Mutating a nanobody against a phage protein from Acetobacteraceae

Target phage protein: MSNIPDSITLDDGRKLTLRELDPGDQLDLIEAAGSAMNSEAAGAWMGYAQMIASVTAIDDVPEQMPITKEEIKKLARKLGNAGVLAVQRTLYPEKQKEPGVADGSLSEEAATAKN

Starting nanobody: DVQLVESGGGLVQPGGSLRLSCAASGDISRIVNMGWYRQAPGKQRELVATIFSDGLTYYADSVKGRFTISRDNAKNTVYLQMNSLRPEDTAVYYCNAVSPGRDVFFVSYWGQGTLVTVSS

In silico complex, binder last:
Amino acid sequence: MSNIPDSITLDDGRKLTLRELDPGDQLDLIEAAGSAMNSEAAGAWMGYAQMIASVTAIDDVPEQMPITKEEIKKLARKLGNAGVLAVQRTLYPEKQKEPGVADGSLSEEAATAKN
Amino acid sequence: DVQLVESGGGLVQPGGSLRLSCAASGDISRIVNMGWYRQAPGKQRELVATIFSDGLTYYADSVKGRFTISRDNAKNTVYLQMNSLRPEDTAVYYCNAVSPGRDVFFVSYWGQGTLVTVSS
């Protein structure tokens, strides 16, 4: 089951429409990567491309599925850092833990943050 | 952060088989893909196989039909079954996991590597 919202609104007022990629979309992105799939950057490139391709509209103006490196880059530049980061946080939310809770995993950070 | 520990490398004759394992620990909930890469002496590290979070797999042309990547989600472990090994498969094999970073980019985590030597 998908937990991705249909859309998000950025602090700058833009609305991004999102969707989950299906296996066909993933194969299209692999093809778009071409020779990048032969390099040690293949996994990171695919993670980035999947995130960008999840955006289907900006302010309700549709974006076509990017199927080439150039199209992926163009959409990424259109989103900008703010847009890309917002999509990343939505697709891959961090687990929240409260500092100083007695579960042990955060105690040393709290101690080192004080005098 | 993600810690990766590979095992299963060794010396094998041409035509033989090996199975590599990679156990992942740490902040594994955000991993978007895992894979195996290899680096032969004097060459750049290259992709061997990738498995994505939805289970889709991808293989380099040089290993298609001979190698199989698989995942055991209960153990957070990825495997590489290597069959019909050839001398040109000799390399250090590295496990890789990819997660989103703190900025707009993705971060790769690497294991220590396990040596596979294929020779008569």

The site was mostly helical. CDR2 lay against target Gln26, Ile30, Met37 and Met46, while the framework met target Glu40. CDR3 covered target Gly43 to Met51 and Asn81 to Tyr92, and CDR1 reached the loop carrying target Glu94. Numbering is sequential along each chain rather than by an antibody scheme, and all mutations were in the binder. Every structure and binding outcome here was computed, not measured.

The first variant was Asn33Arg + Tyr58Leu + Phe105Tyr + Phe106Val. Asn33 had hydrogen-bonded to the backbone of target Gly43, Tyr58 rested on target Ile30 and Met37, Phe105 grazed target Gln88, and Phe106 sat among target Ala44, Gly47, Tyr48, Met51 and Tyr92. It was expected to be a far weaker binder, so the start remained the working design. No reliable pose emerged, though arginine may have been too bulky so near the target backbone.

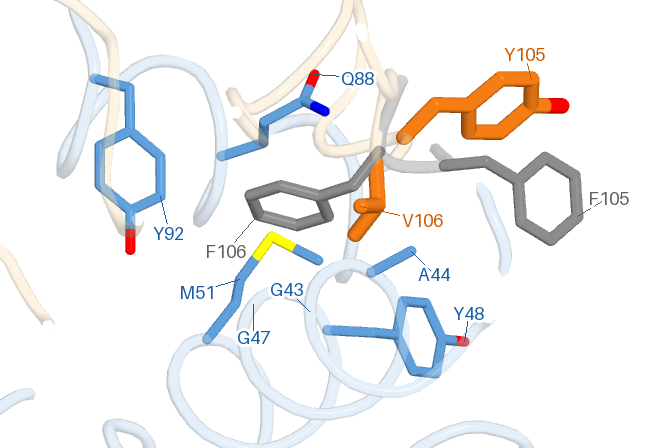
Phe106Val + Phe105Tyr laid onto the earlier pose near target Tyr48, Met51 and Gln88, with old side chains gray, new ones orange and target residues blue. The close-ups each come from a single predicted structure, whose polar contacts are dashed; the text goes by what most predictions agree on, which may be fewer bonds.

In Ser53Ala + Asp54Asn + Arg102Asp + Phe105Asp, the only firm contact involved was Asp54's hydrogen bond to target Gln26. The prediction was a weaker binder. Asn54 kept that bond, so the contacts offered little explanation.

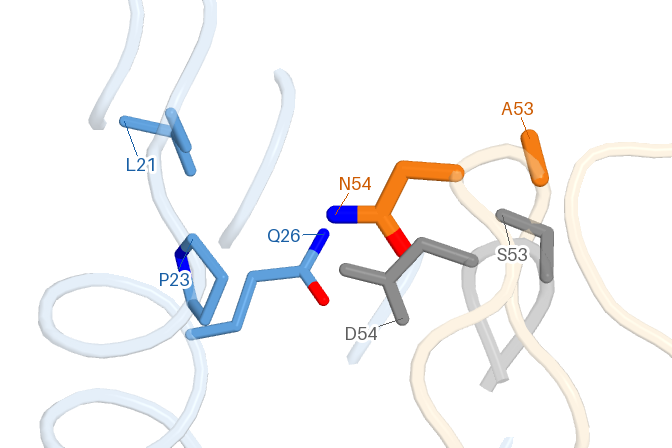
Asp54Asn + Ser53Ala near target Leu21, Pro23 and Gln26.

Arg30Trp + Val98Thr replaced an arginine that bonded to the backbone of target Tyr92 and formed a salt bridge with target Glu94, and a valine lying on target Gly43 and Ala44. Binding was expected to weaken. Trp30 spread over target Tyr92 to Lys95 without either polar link, and Thr98 lost target Ala44. A new salt bridge from binder Asp27 to target Lys95 apparently did not compensate.

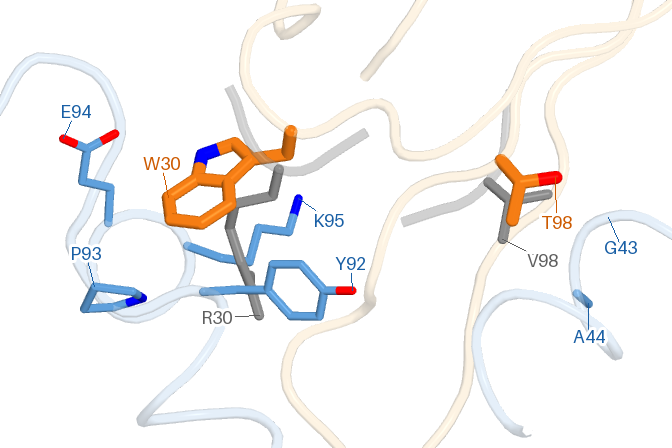
Arg30Trp + Val98Thr with target Gly43, Ala44 and Tyr92 to Lys95.

Arg30Ser + Ile31Leu + Ser53Gly + Ser99Ala changed the same arginine and three residues without lasting target contacts. This variant was modelled as a weaker binder. Ser30 only brushed target Tyr92, the pose moved, and binder Asp103 lost its backbone hydrogen bond to target Gln88. Serine was probably too short to hold the target loop.

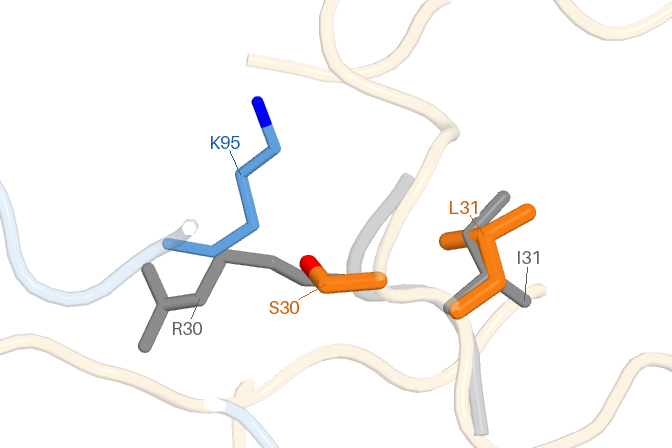
Arg30Ser + Ile31Leu near target Lys95, with the old binder laid onto the new pose.

Arg30Ser + Arg102Asp removed the partner of target Glu94 and an arginine that skimmed target Leu85. A far weaker binder was predicted, with no dependable pose. Losing two positive charges and adding a negative one may have been unfavorable against this acidic target.

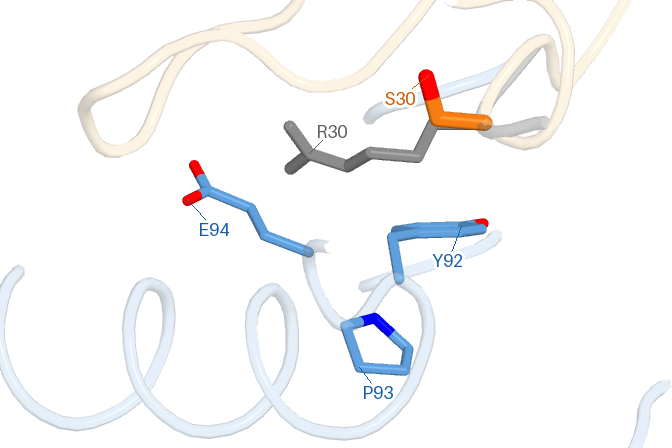
Arg30Ser laid onto the earlier pose beside target Tyr92, Pro93 and Glu94.

Next came Phe52Val + Leu56Met + Tyr58Leu + Val98Phe. The three CDR2 residues had together covered target Gln26, Leu27, Ile30, Met37 and Met46, while Val98 met target Gly43 and Ala44. Expected binding was about unchanged, and the variant was set aside. Leu58 kept the tyrosine's partners, Met56 added target Pro23 and Phe98 added target Gly47. Val52 made a backbone hydrogen bond to target Gln50, but bonds to target Gln26 and Gln88 disappeared, so gains and losses plausibly cancelled.

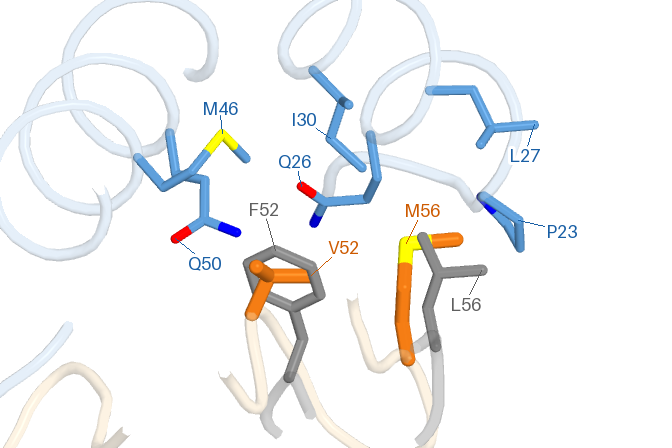
Leu56Met + Phe52Val with target Pro23, Gln26, Ile30, Met46 and Gln50.

Val104Pro + Phe105Asp altered a valine touching target Asn81, Val84 and Leu85 and a phenylalanine at the edge of target Gln88. It was expected to be neither stronger nor weaker as a binder and was not kept. In a shifted pose, Pro104 lost target Asn81, perhaps offset by a backbone hydrogen bond from Asp105 to target Gln88.

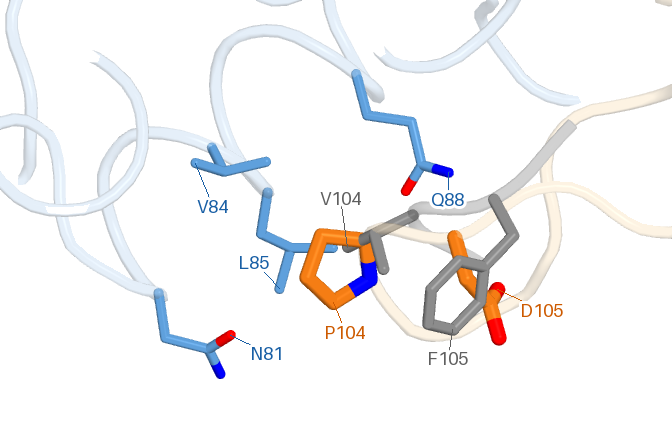
Val104Pro + Phe105Asp against target Asn81, Val84, Leu85 and Gln88.

Asp103Ser + Phe106Leu changed the aspartate whose backbone bonded to target Gln88 and the ring lying against target Gly47, Tyr48 and Met51. The variant was expected to be a stronger binder and became the working design. Ser103 kept its bond, while Leu106 retained those three partners, gave up target Ala44 and Tyr92, and gained a backbone hydrogen bond to target Tyr48. Binder Arg30 also settled against target Tyr92 and Pro93. Leucine may have let CDR3 sit closer, although removing a negative charge could equally have helped.

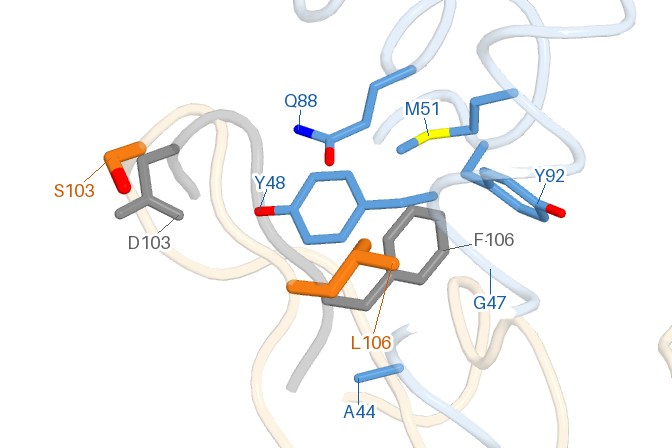
Phe106Leu + Asp103Ser with target Gly47, Tyr48, Met51 and Gln88.

Arg30His + Val32Ser + Asn33His + Ser103His followed. The CDR1 residues had touched target Gly43 and Tyr92 to Glu94, and Ser103 bonded to target Gln88. Predicted binding was far weaker. The complex could not be placed with confidence, possibly because three CDR1 contact residues were replaced at once.

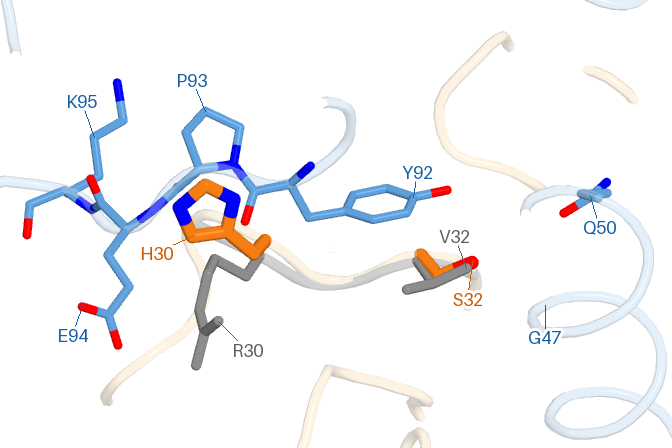
Arg30His + Val32Ser laid onto the earlier pose near target Gln50, Tyr92 and Glu94.

Before Val32Ile + Ser53Tyr + Tyr58Trp + Phe105Met, Val32 touched target Tyr92, Ser53 had no regular partner, Tyr58 covered target Ile30 and Met37, and Phe105 now leaned on target Tyr48. A weaker binder was expected. Ile32 and Trp58 kept the same partners, but Met105 left target Tyr48 and the pose moved. That loss, or extra bulk in CDR2, may have been responsible.

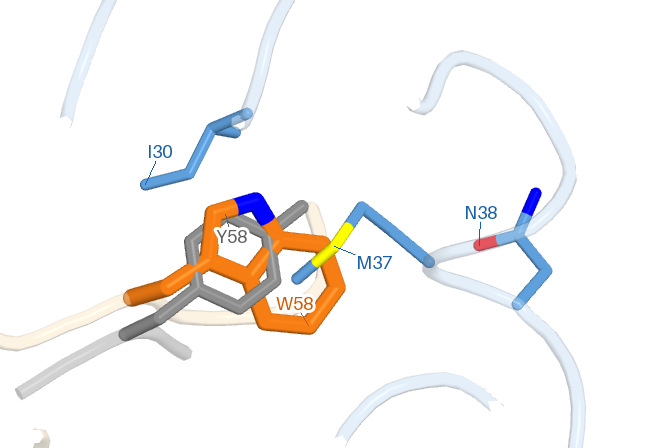
Tyr58Trp beside target Ile30, Met37 and Asn38.

Ile31Leu + Ser103Thr + Val104Pro + Ser108Gln was then tried. Ile31 and Ser108 had only grazed target Tyr92 and Ala44 respectively, Ser103 bonded to target Gln88, and Val104 contacted target Tyr48, Val84 and Leu85. Expected to be a stronger binder, this became the working design. Thr103 and Pro104 both made backbone hydrogen bonds to target Gln88, and Gln108 lay on target Ala44, although binder Leu106 lost target Tyr48. Proline may have steadied the loop, but it had brought no gain alongside Phe105Asp, so the credit could not be assigned.

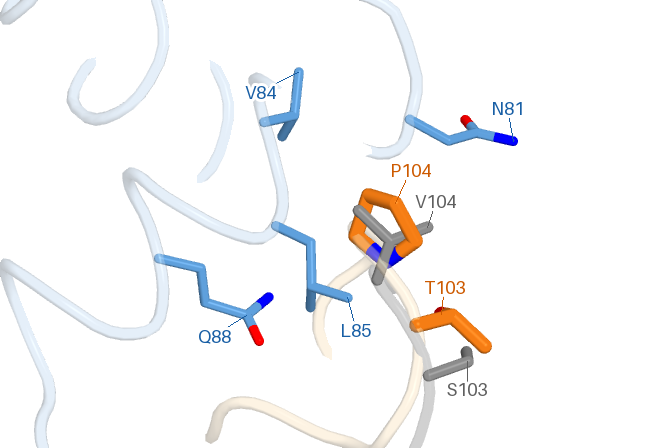
Val104Pro + Ser103Thr against target Asn81, Val84, Leu85 and Gln88.

Leu31Pro + Val98Leu + Pro100Gly + Thr103Gln changed a marginal CDR1 residue, the valine on target Gly43 and Ala44, the proline on target Gln88 and Tyr92, and the threonine bonded to target Gln88. The expectation was a much weaker binder. Leu98 kept only target Ala44, both CDR3 hydrogen bonds to target Gln88 vanished, and binder Arg30 loosened its hold. Glycine in place of proline probably cost packing and loop rigidity.

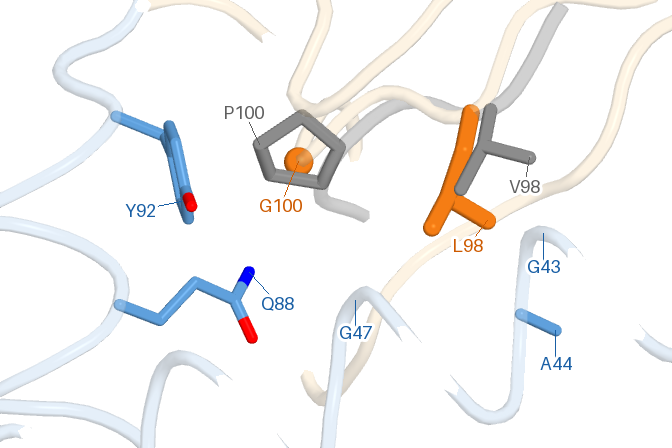
Val98Leu + Pro100Gly with target Gly43, Ala44, Gln88 and Tyr92.

Leu56Arg + Pro104Arg replaced a leucine on target Gln26 and a proline contacting target Asn81, Val84 and Gln88. It was computed to be a far weaker binder. Arg56 reached the backbone of target Leu21, but Arg104 hardly met the target and binder Thr103 lost its bond to target Gln88. The surface around target Val84 seemed to prefer a compact nonpolar residue, and added positive charge was evidently not enough.

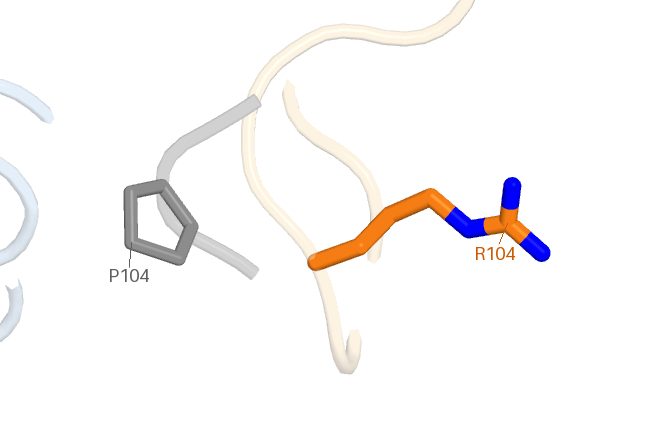
Pro104Arg, with the old binder laid onto the new pose and no target residue near enough to draw.

In Ser29Thr + Ser53Gly + Val98Ala + Gly101Ala, only Val98 had firm contacts, with target Gly43 and Ala44. Much weaker binding was predicted. Ala98 no longer held either partner, suggesting a gap over these small residues, though the other mutations may have altered loop shape.

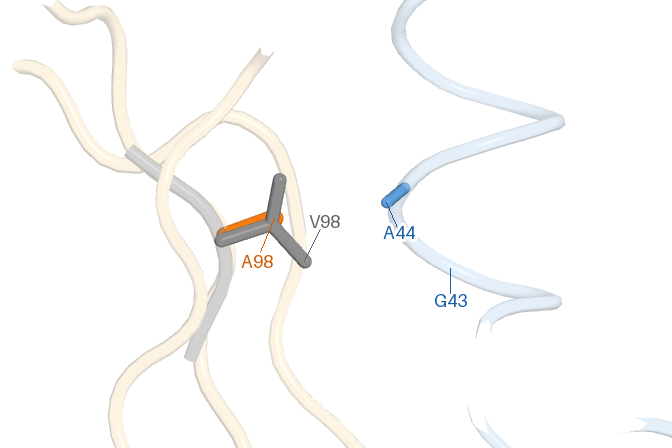
Val98Ala opposite target Gly43 and Ala44.

Val32Asn + Asp54Ser changed the valine against target Tyr92 and the aspartate bonded to target Gln26. This was expected to be a far weaker binder. Asn32 hydrogen-bonded to target Gln50 and Tyr92, but binder Arg30 lost its bond to that tyrosine's backbone, and Ser54 scarcely reached target Gln26. The new bonds perhaps failed to repay those losses and the cost of burying a polar group.

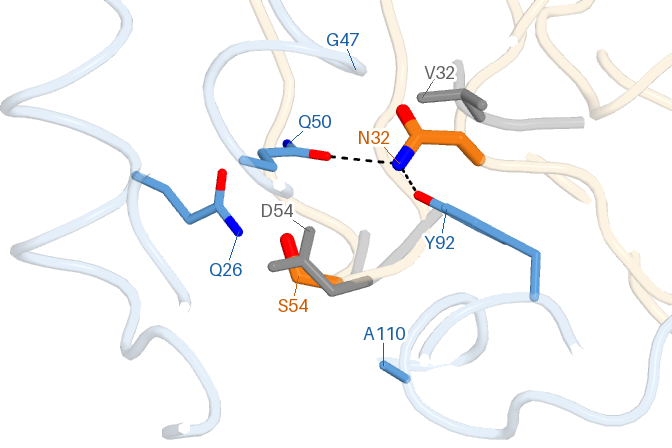
Val32Asn + Asp54Ser with target Gln26, Gln50 and Tyr92.

Ser53Lys + Tyr58Ile replaced a serine brushing target Tyr92 and the tyrosine on target Ile30 and Met37. A stronger binder was expected, and both mutations entered the working design. Ile58 kept those partners and added target Met46, while Lys53 made no consistent contact. A branched aliphatic side chain likely fitted this hydrophobic patch well, though the lysine's charge may also have contributed.

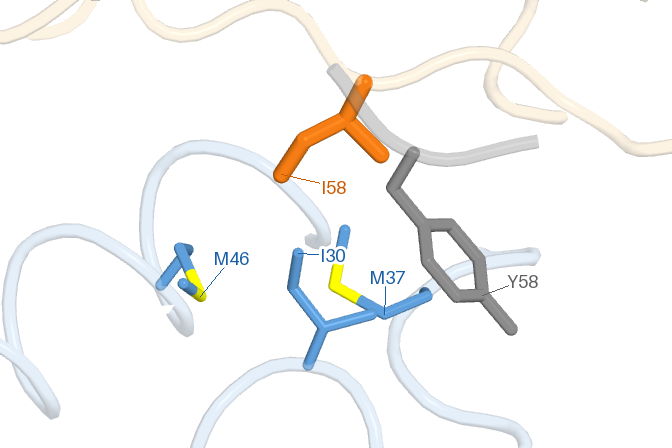
Tyr58Ile against target Ile30, Met37 and Met46.

That variant was the best overall, with a confidently modelled interface, and was expected to be a far stronger binder than the start. It carried Ile31Leu + Ser53Lys + Tyr58Ile + Asp103Thr + Val104Pro + Phe106Leu + Ser108Gln.

Final nanobody: DVQLVESGGGLVQPGGSLRLSCAASGDISRLVNMGWYRQAPGKQRELVATIFKDGLTIYADSVKGRFTISRDNAKNTVYLQMNSLRPEDTAVYYCNAVSPGRTPFLVQYWGQGTLVTVSS

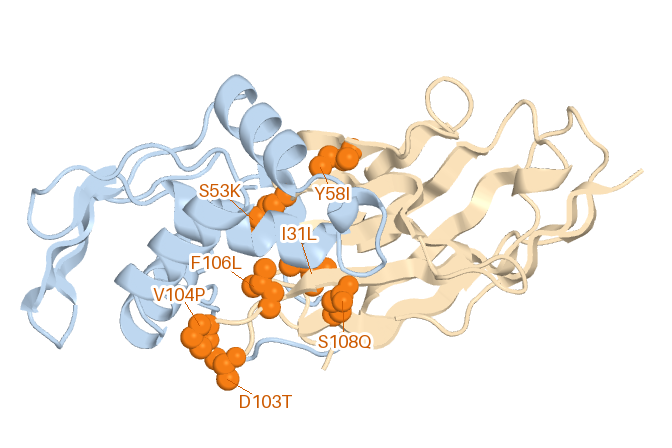
The final complex, with the target pale blue, the binder pale orange and side chains differing from the start as orange spheres.

The predictions favored moderately sized nonpolar side chains on the target's helices: binder Ile58 on target Ile30, Met37 and Met46, binder Val98 on target Gly43 and Ala44, and binder Leu106 on target Gly47 and Met51. They also favored a CDR3 with Pro100, Thr103 and Pro104 that presented its backbone to target Gln88, with binder Gln108 reaching target Ala44. Binder Arg30 supplied a long, positive partner for target Glu94, and binder Val32 a nonpolar one for target Tyr92. Binder Asn33 held the backbone of target Gly43, and framework Tyr37, Arg45 and Trp110, never varied, surrounded target Glu40. Because mutations always came in groups, these preferences remained inferences. On that footing, the predictions argued against replacing binder Arg30, making position 32 polar, shrinking 98, or putting glycine at 100, aspartate at 102 or arginine at 104.